User: The target is a bacterial virulence factor domain-containing protein, possibly just one domain of it, and the binder is an antibody Fv.

Target: MGSPSSAGARATASSSPRSPGSRSEGSRSPELTVISWRDIPAQVVGGSGRSATRVQLSERFQEAIDAAAMKAGLHGTDGYLGEWRRAALACGDDLAVAVSAEAERIEQTMTDDDLARLARAGGRENA

Starting design: VH: QVQLVQSGAEVKKPGASVKVSCKASGYTYPFYFMHWVRQAPGQGLEWMGYIDMRKGAAKYNEKFRGKATMTSDTSASTAYMELSSLRSDDTAVYYCARGDVIFSDLDYWGQGTTVTVSS VL: DIVMTQSPSTLSASVGDRVTITCKASQDIGSYLAWYQQKPGKAPKLLISDADDLESGVPSRFSGSGSGTEFTLTISSLQPDDFATYFCQQYYTQSPTFGQGTKLEIK

Here is the predicted structure of the unmutated complex.
């Protein structure tokens, strides 16, 4: 029952796509991706293509996203779809383990009260 | 094993409509958006839009807004695309293809549905 | 819309040749680029994602490179099975777009 911390706050340093300068020449460090609607996470992905590991967060996250979209007046519009974000996080070499661990971390650190607060704020952490 | 199986070929007259289906198996919703991609004879691939399989919300390439209507039946794991007011230049193969929640390559494709519009 | 421009539109080559196909994006798309192979009468097949990440089962003679606005697909030693049409696709935005295609033909 400790105070919830803002889960993934350090991962929100950039929600924009990776730039050319974020990758070393000749090789890339392992990364996972957190996909969020505004500041509400929804899915964790490791790798790409058919072999990507994907974990959907539990339904309470989707419910919070739905409520946030209604609060923001974006329900039923292209505007709702336009608020999806992705953020890359460095991780270890075992992408399946890394994805599962990050999904579990988000589930454990973002409480129902955190999600309710985000939903009332239209999905924005500092609104 | 992920599979996308599309409905069979259609021959239509100008002015008619057609509804193509794409049944998905081998994965769970809502992990994926279903994209629709067309290919006119001898031409390249043209993205038409995608549908959120769980919520039924769709994003359209503006070129196809008003022409295409995308829907889904979550209980049947099936996406649909209806094309209205068909013209001869709507003759094409129409593919469904799987994507991630939002930002995705298209890793699995249906076999394609040929729609032929002739007078 | 992000415009993806491939060059050349048609490429004639012989078995054993090294071939390179270029894809140029109208804006910086990072590494959010995929390559597809399509044979006549068949659906496209994903070859490469994330600009340089080969799909499982794709022969190692295929490779991808690039970031930002310019990307290449290379086949190091062309085989008969490689004659097909190749497409790049950006997925940087939620409205992905394809290049116009490069038809690789036997010389």
């Amino acid at each position: 029952m400790g105070s919830p911390s803002s889960a993934g706050a350090r991962a929100t340093a950039s929600s924009s796509p990776r730039s050319p300068g974020s990758r070393s020449e000749g090789s890339r460090s392992p990364e996972l991706t957190v996909i969020s609607w505004r500041d509400i996470p929804a899915q964790v992905v490791g790798g790409s293509g058919r072999s990507a590991t994907r974990v959907q967060l539990s339904e309470r996250f989707q419910e919070a996203i739905d409520a946030a979209a209604m609060k923001a007046g974006l329900h039923g519009t292209d505007g709702y779809l336009g608020e999806w974000r992705r953020a890359a996080l460095a991780c270890g070499d075992d992408l399946a383990v890394a994805v599962s661990a990050e999904a579990e971390r988000i589930e454990q650190t973002m409480t129902d009260d955190d999600l309710a607060r985000l939903a009332r704020a239209g999905g924005r952490e500092n609104a | 094993q992920v599979q996308l199986v599309q409905s069979g070929a259609e021959v239509k007259k100008p002015g008619a409509s057609v509804k193509v289906s794409c049944k998905a198996s081998g994965y769970t919703y809502p992990f994926y958006f279903m994209h629709w991609v067309r290919q006119a004879p001898g031409q390249g691939l043209e993205w038409m839009g995608y549908i959120d399989m769980r919520k039924g919300a769709a994003k359209y390439n503006e070129k196809f807004r008003g022409k295409a209507t995308m829907t889904s039946d979550t209980s049947a794991s099936t996406a649909y695309m209806e094309l209205s007011s068909l013209r001869s230049d709507d003759t094409a193969v129409y593919y469904c293809a799987r994507g991630d929640v939002i930002f995705s390559d298209l890793d699995y494709w249906g076999q394609g549905t040929t729609v032929t519009v002739s007078s | 819309d992000i415009v993806m421009t491939q060059s050349p539109s048609t490429l004639s080559a012989s078995v054993g040749d090294r071939v390179t196909i270029t894809c140029k994006a109208s804006q910086d798309i990072g590494s959010y680029l995929a390559w597809y192979q399509q044979k006549p009468g068949k659906a496209p097949k994903l070859l490469i994602s994330d600009a340089d990440d080969l799909e499982s089962g794709v022969p190692s003679r295929f490779s991808g490179s690039g970031s930002g606005t310019e990307f290449t697909l290379t086949i190091s030693s062309l085989q008969p099975d490689d004659f097909a049409t190749y497409f790049c696709q950006q997925y940087y935005t939620q409205s992905p777009t394809f290049g116009q295609g490069t038809k690789l033909e036997i010389k």

What is the site like?

Advisor: It spans the target's arginine-rich N-terminal region, a loop around Gly49, strands carrying Arg54 and Trp84 to Arg86, and helices bearing Asp66 and Leu81. Numbering is sequential along each chain, including VH and VL. All structures and binding effects here are model predictions, so experiments might show something different.

User: The first candidate changes VH aspartate 105 to tyrosine and VL glutamate 55 to threonine. The old residues hydrogen-bond to the target backbone at Gly49 and Arg50, respectively. What happens?

Advisor: Predicted binding is weaker, so the starting design remains the template for further mutations. The pose shifts. Tyr105 keeps its backbone bond and adds one to target Arg54, but Thr55 only grazes the loop. Threonine may be too short, though either mutation could be responsible.

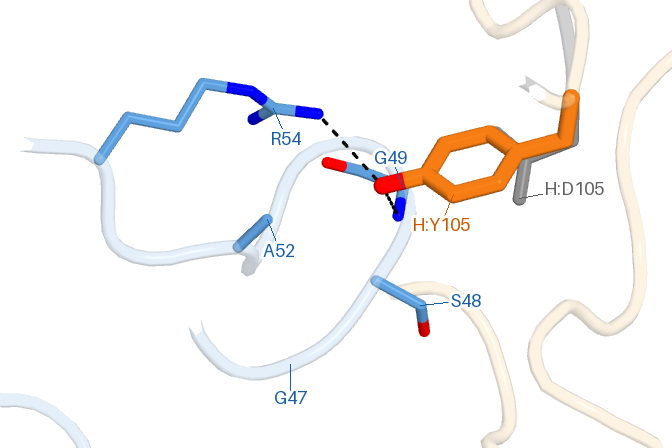
VH aspartate 105 to tyrosine, with the old side chain gray, the new one orange, and target residues including Gly49 and Arg54 blue. Throughout, dashed lines are the polar contacts of just the one model drawn; some don't hold up in repeat predictions, and the text doesn't count them.

User: What about VH aspartate 105 to proline alone, replacing that same partner of target Gly49?

Advisor: Predicted binding is improved, and this becomes the template. Pro105 hardly meets Gly49, but VH Tyr27 and the backbones of VH Phe31 and Asp100 gain hydrogen bonds to target Arg54. Proline restricts the backbone and may hold CDR-H3 in a favorable shape.

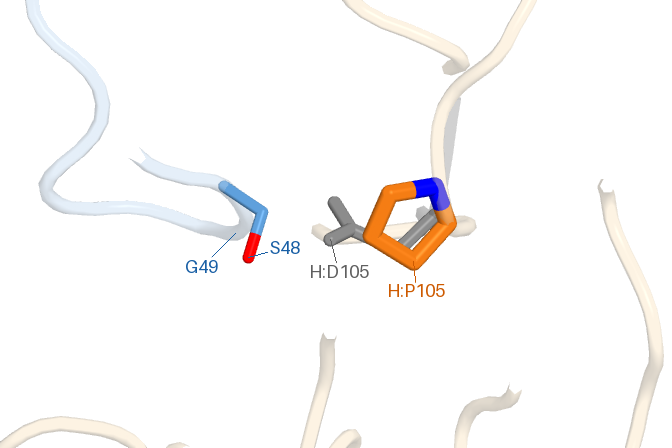
VH aspartate 105 to proline, beside target Ser48 and Gly49.

User: VH Arg54 bonds to target Gln62 and Asp66, while VL Asp53 now rests against target Arg23. How do VH arginine 54 to tyrosine and VL aspartate 53 to serine fare?

Advisor: Predicted binding is essentially unchanged, and the template stays. Tyr54 brushes Gln62, and Ser53 has no lasting contact. The lost salt bridge to Asp66 seems dispensable, unless the mutations offset each other.

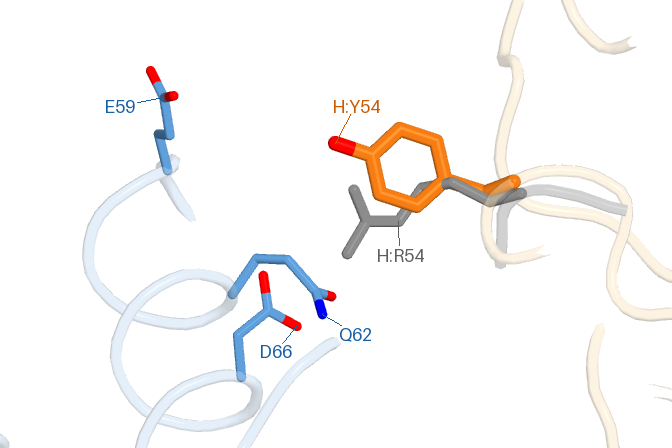
VH arginine 54 to tyrosine, near target Gln62 and Asp66.

User: Next come VH tyrosine 29 to asparagine and VL serine 31 to tyrosine. Tyr29 lies against target Arg54 and bonds to its backbone; Ser31 grazes target Arg18.

Advisor: Together they give stronger predicted binding, and both enter the template. Asn29 hydrogen-bonds to target Arg54, while Tyr31 packs against target Arg28 and hydrogen-bonds to target Glu31. The ring and hydroxyl plausibly span a gap serine cannot, but neither mutation is isolated.

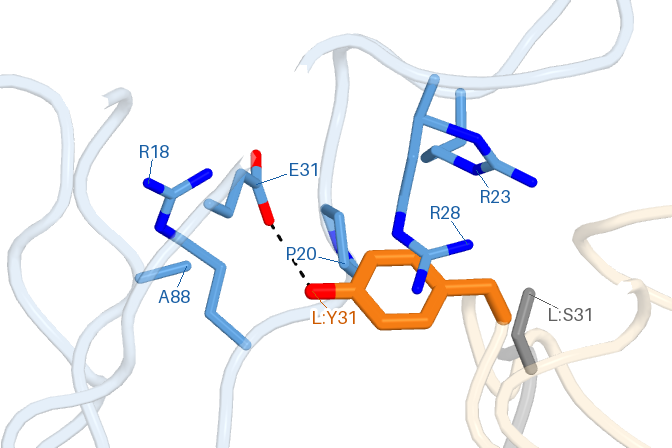
VL serine 31 to tyrosine, among target Arg18, Arg28 and Glu31.

User: And VH tyrosine 108 to arginine with VL aspartate 53 to arginine? Tyr108 leans on target Arg50, and Asp53 skims target Arg28 and Ser48.

Advisor: Predicted binding is reduced, so neither is kept. Arg108 sits against Arg50, and Arg53 makes only glancing contacts. The pose shifts, and VH loses packing against target Gln56 and Ile35. Repulsion from this arginine-rich surface is a likely cause.

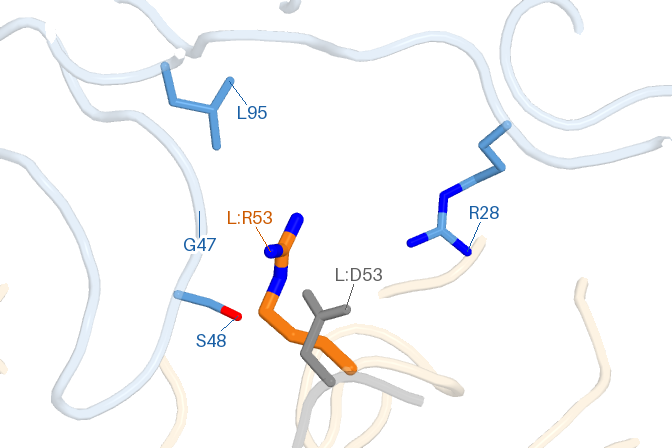
VL aspartate 53 to arginine, near target Arg28, Gly47 and Ser48.

User: VL Tyr92 meets target Arg86 through packing and its own backbone's hydrogen bond. What does tyrosine 92 to phenylalanine do?

Advisor: It leaves predicted binding about the same, and the template holds. The backbone bond survives, although that packing and the salt bridge from VL Asp50 to target Arg28 go. The hydroxyl appears unnecessary.

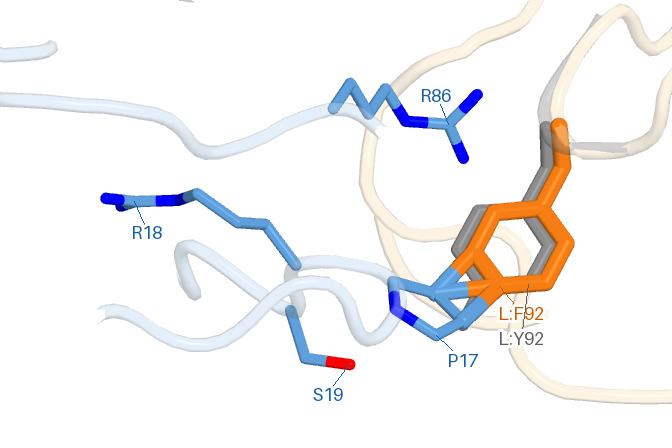
VL tyrosine 92 to phenylalanine, with target Arg18 and Arg86.

User: In VH, Ala57 touches target Leu81 and Val101 touches target Ile35. What comes of alanine 57 to leucine plus valine 101 to asparagine?

Advisor: Predicted binding is stronger, making this candidate the template. In a shifted pose, Leu57 covers target Gly76, Tyr80 and Leu81, and Asn101 still meets Ile35, though VH Asn29 loses its bond to target Arg54. Broader hydrophobic packing by leucine may explain the gain, but asparagine could contribute too.

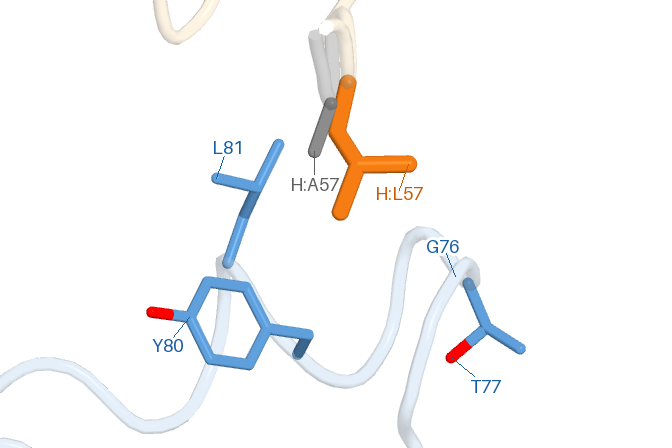
VH alanine 57 to leucine, beside target Gly76, Tyr80 and Leu81.

User: How about VL glutamate 55 to glutamine? The glutamate lies against target Gly49 and bonds to the backbone of target Arg50.

Advisor: Predicted binding is unchanged, so glutamate stays. Gln55 bonds to the target backbone at Ser48 and Arg50, suggesting that reach and hydrogen bonding matter more here than charge.

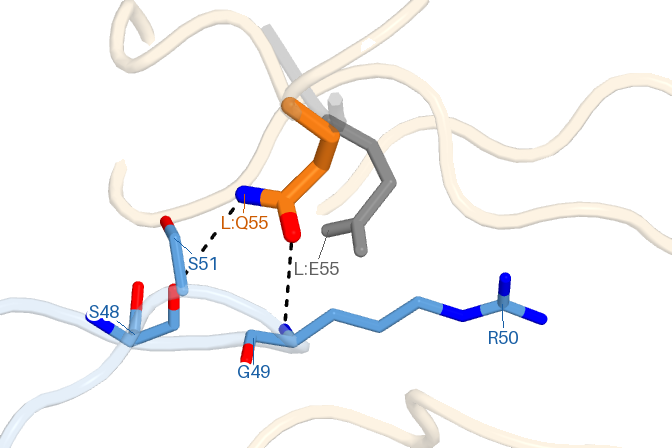
VL glutamate 55 to glutamine, along target Ser48 to Ser51.

User: Another candidate pairs VH phenylalanine 31 to tyrosine with VL glycine 30 to aspartate. Phe31 contacts target Gln56 and Gln62; Gly30 has no stable partner.

Advisor: There is no clear change in predicted binding, and neither carries forward. VH Tyr31 retains the packing with Gln56 only, and Asp30 finds no partner. The added polar groups apparently have little to engage.

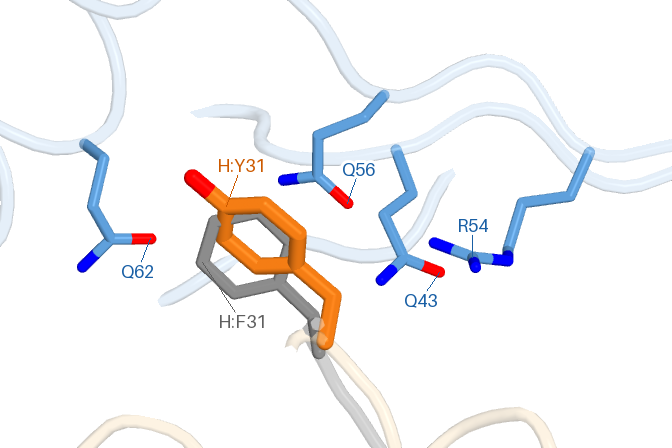
VH phenylalanine 31 to tyrosine, near target Gln56 and Gln62.

User: VH Asn29 now only brushes target Gln43 and Gln56. What follows from asparagine 29 to proline?

Advisor: Predicted binding stays level, and the template keeps asparagine. Pro29 packs against target Arg54, but that contact seems to bring no net benefit.

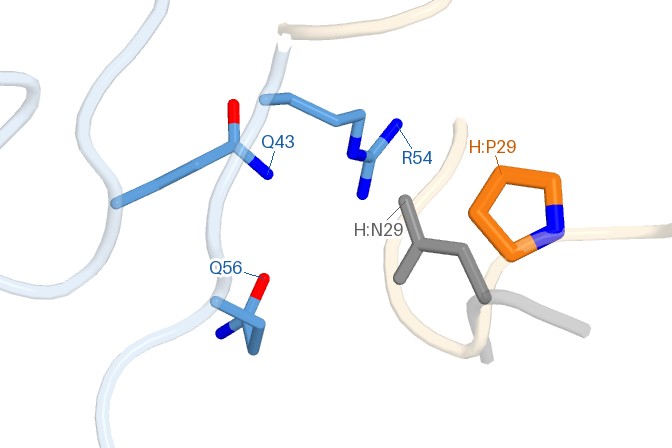
VH asparagine 29 to proline, with target Gln43, Arg54 and Gln56.

User: VH Asp100 packs and forms a salt bridge with target Arg54. What about aspartate 100 to glutamate?

Advisor: Predicted binding is unchanged, as is the template. The pose moves, yet Glu100 preserves both interactions, so either length of acid appears to serve.

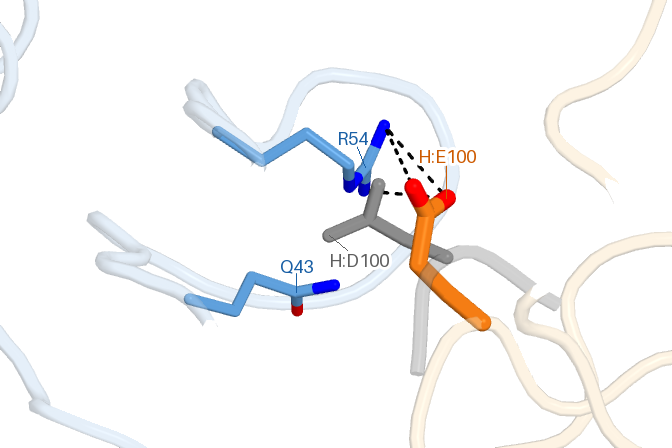
VH aspartate 100 to glutamate, beside target Gln43 and Arg54.

User: Suppose VH aspartate 100 to glutamate and VL glutamate 55 to glutamine come together, at those contacts with target Arg54, Gly49 and Arg50?

Advisor: The pair leaves predicted binding much the same and is not adopted. Both positions keep their contacts as the pose shifts. VH Asn101 gains a hydrogen bond to target Gln43, and VL Ser49 packs against target Ser48; the contacts do not explain why these add nothing overall.

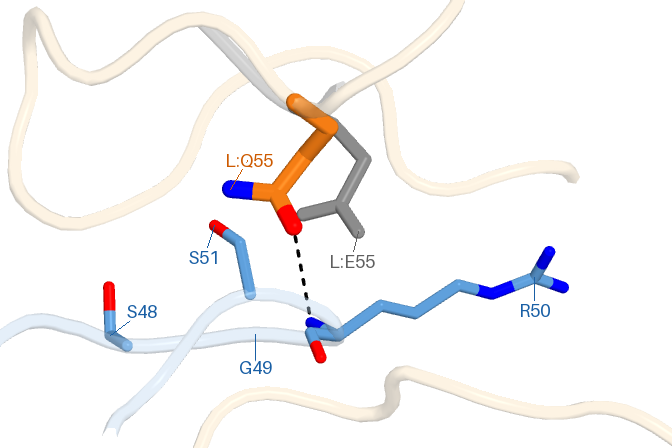
VL glutamate 55 to glutamine, near target Ser48, Gly49 and Arg50.

User: What does VH leucine 57 to isoleucine do where leucine covers target Gly76, Tyr80 and Leu81?

Advisor: Predicted binding is similar, so leucine remains. Ile57 reaches the same residues despite a pose shift, suggesting this patch accepts either branching pattern.

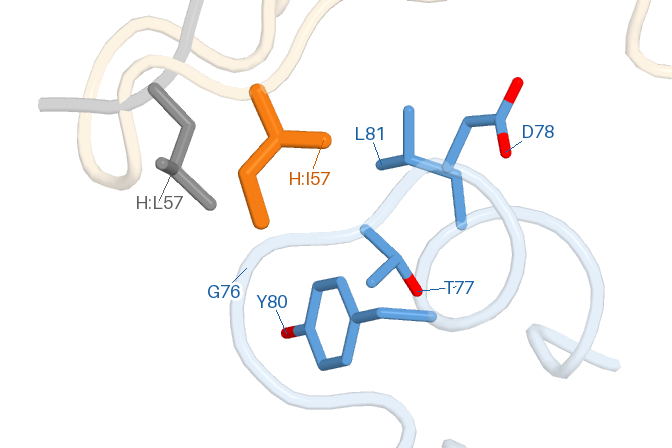
VH leucine 57 to isoleucine, with target Gly76, Tyr80 and Leu81.

User: And asparagine 101 to leucine with tyrosine 108 to aspartate, both in VH? The old residues rest on target Ile35 and Arg50, respectively.

Advisor: This candidate has weaker predicted binding, and the template stands. Leu101 moves onto target Val45 and Arg54, Asp108 trades packing for a salt bridge with Arg50, and VL Ser49 loses its hydrogen bond to target Ser48. The charge pair may not compensate for the missing ring, or leaving Ile35 may be costly.

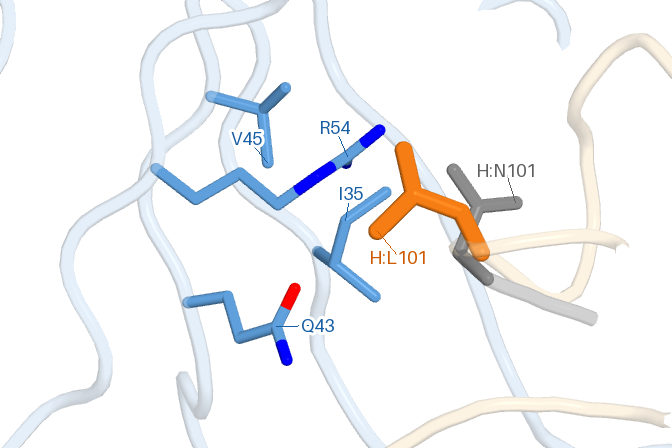
VH asparagine 101 to leucine, among target Ile35, Val45 and Arg54.

User: Which design is best overall?

Advisor: The current template, whose predicted binding is far stronger than the starting design's. It carries VH tyrosine 29 to asparagine, alanine 57 to leucine, valine 101 to asparagine and aspartate 105 to proline, plus VL serine 31 to tyrosine.

Final design: VH: QVQLVQSGAEVKKPGASVKVSCKASGYTNPFYFMHWVRQAPGQGLEWMGYIDMRKGLAKYNEKFRGKATMTSDTSASTAYMELSSLRSDDTAVYYCARGDNIFSPLDYWGQGTTVTVSS VL: DIVMTQSPSTLSASVGDRVTITCKASQDIGYYLAWYQQKPGKAPKLLISDADDLESGVPSRFSGSGSGTEFTLTISSLQPDDFATYFCQQYYTQSPTFGQGTKLEIK

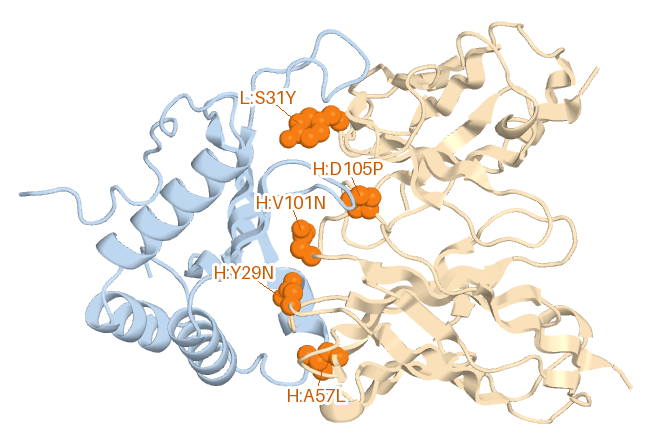
The final complex, with the target pale blue, the binder pale orange, and side chains that differ from the start as orange spheres.

User: What does this target want from a binder?

Advisor: The predictions favor hydrophobic cover for the target's Tyr80 to Arg86 stretch, supplied by VH Tyr50, Ile102, Phe103 and leucine or isoleucine at VH 57. They favor acids and aromatic rings beside target arginines: aspartate or glutamate at VH 100 for Arg54, VL Tyr31 and Asp52 for Arg28, and VH Tyr108 for Arg50. Beside the target's Gly49 loop, they favor glutamate or glutamine at VL 55 and proline at VH 105, the only gain traced to a single mutation.

On evidence from paired mutations, they argue against adding arginines near the target's own, shortening VL 55, giving up the ring at VH 108, and placing leucine at VH 101.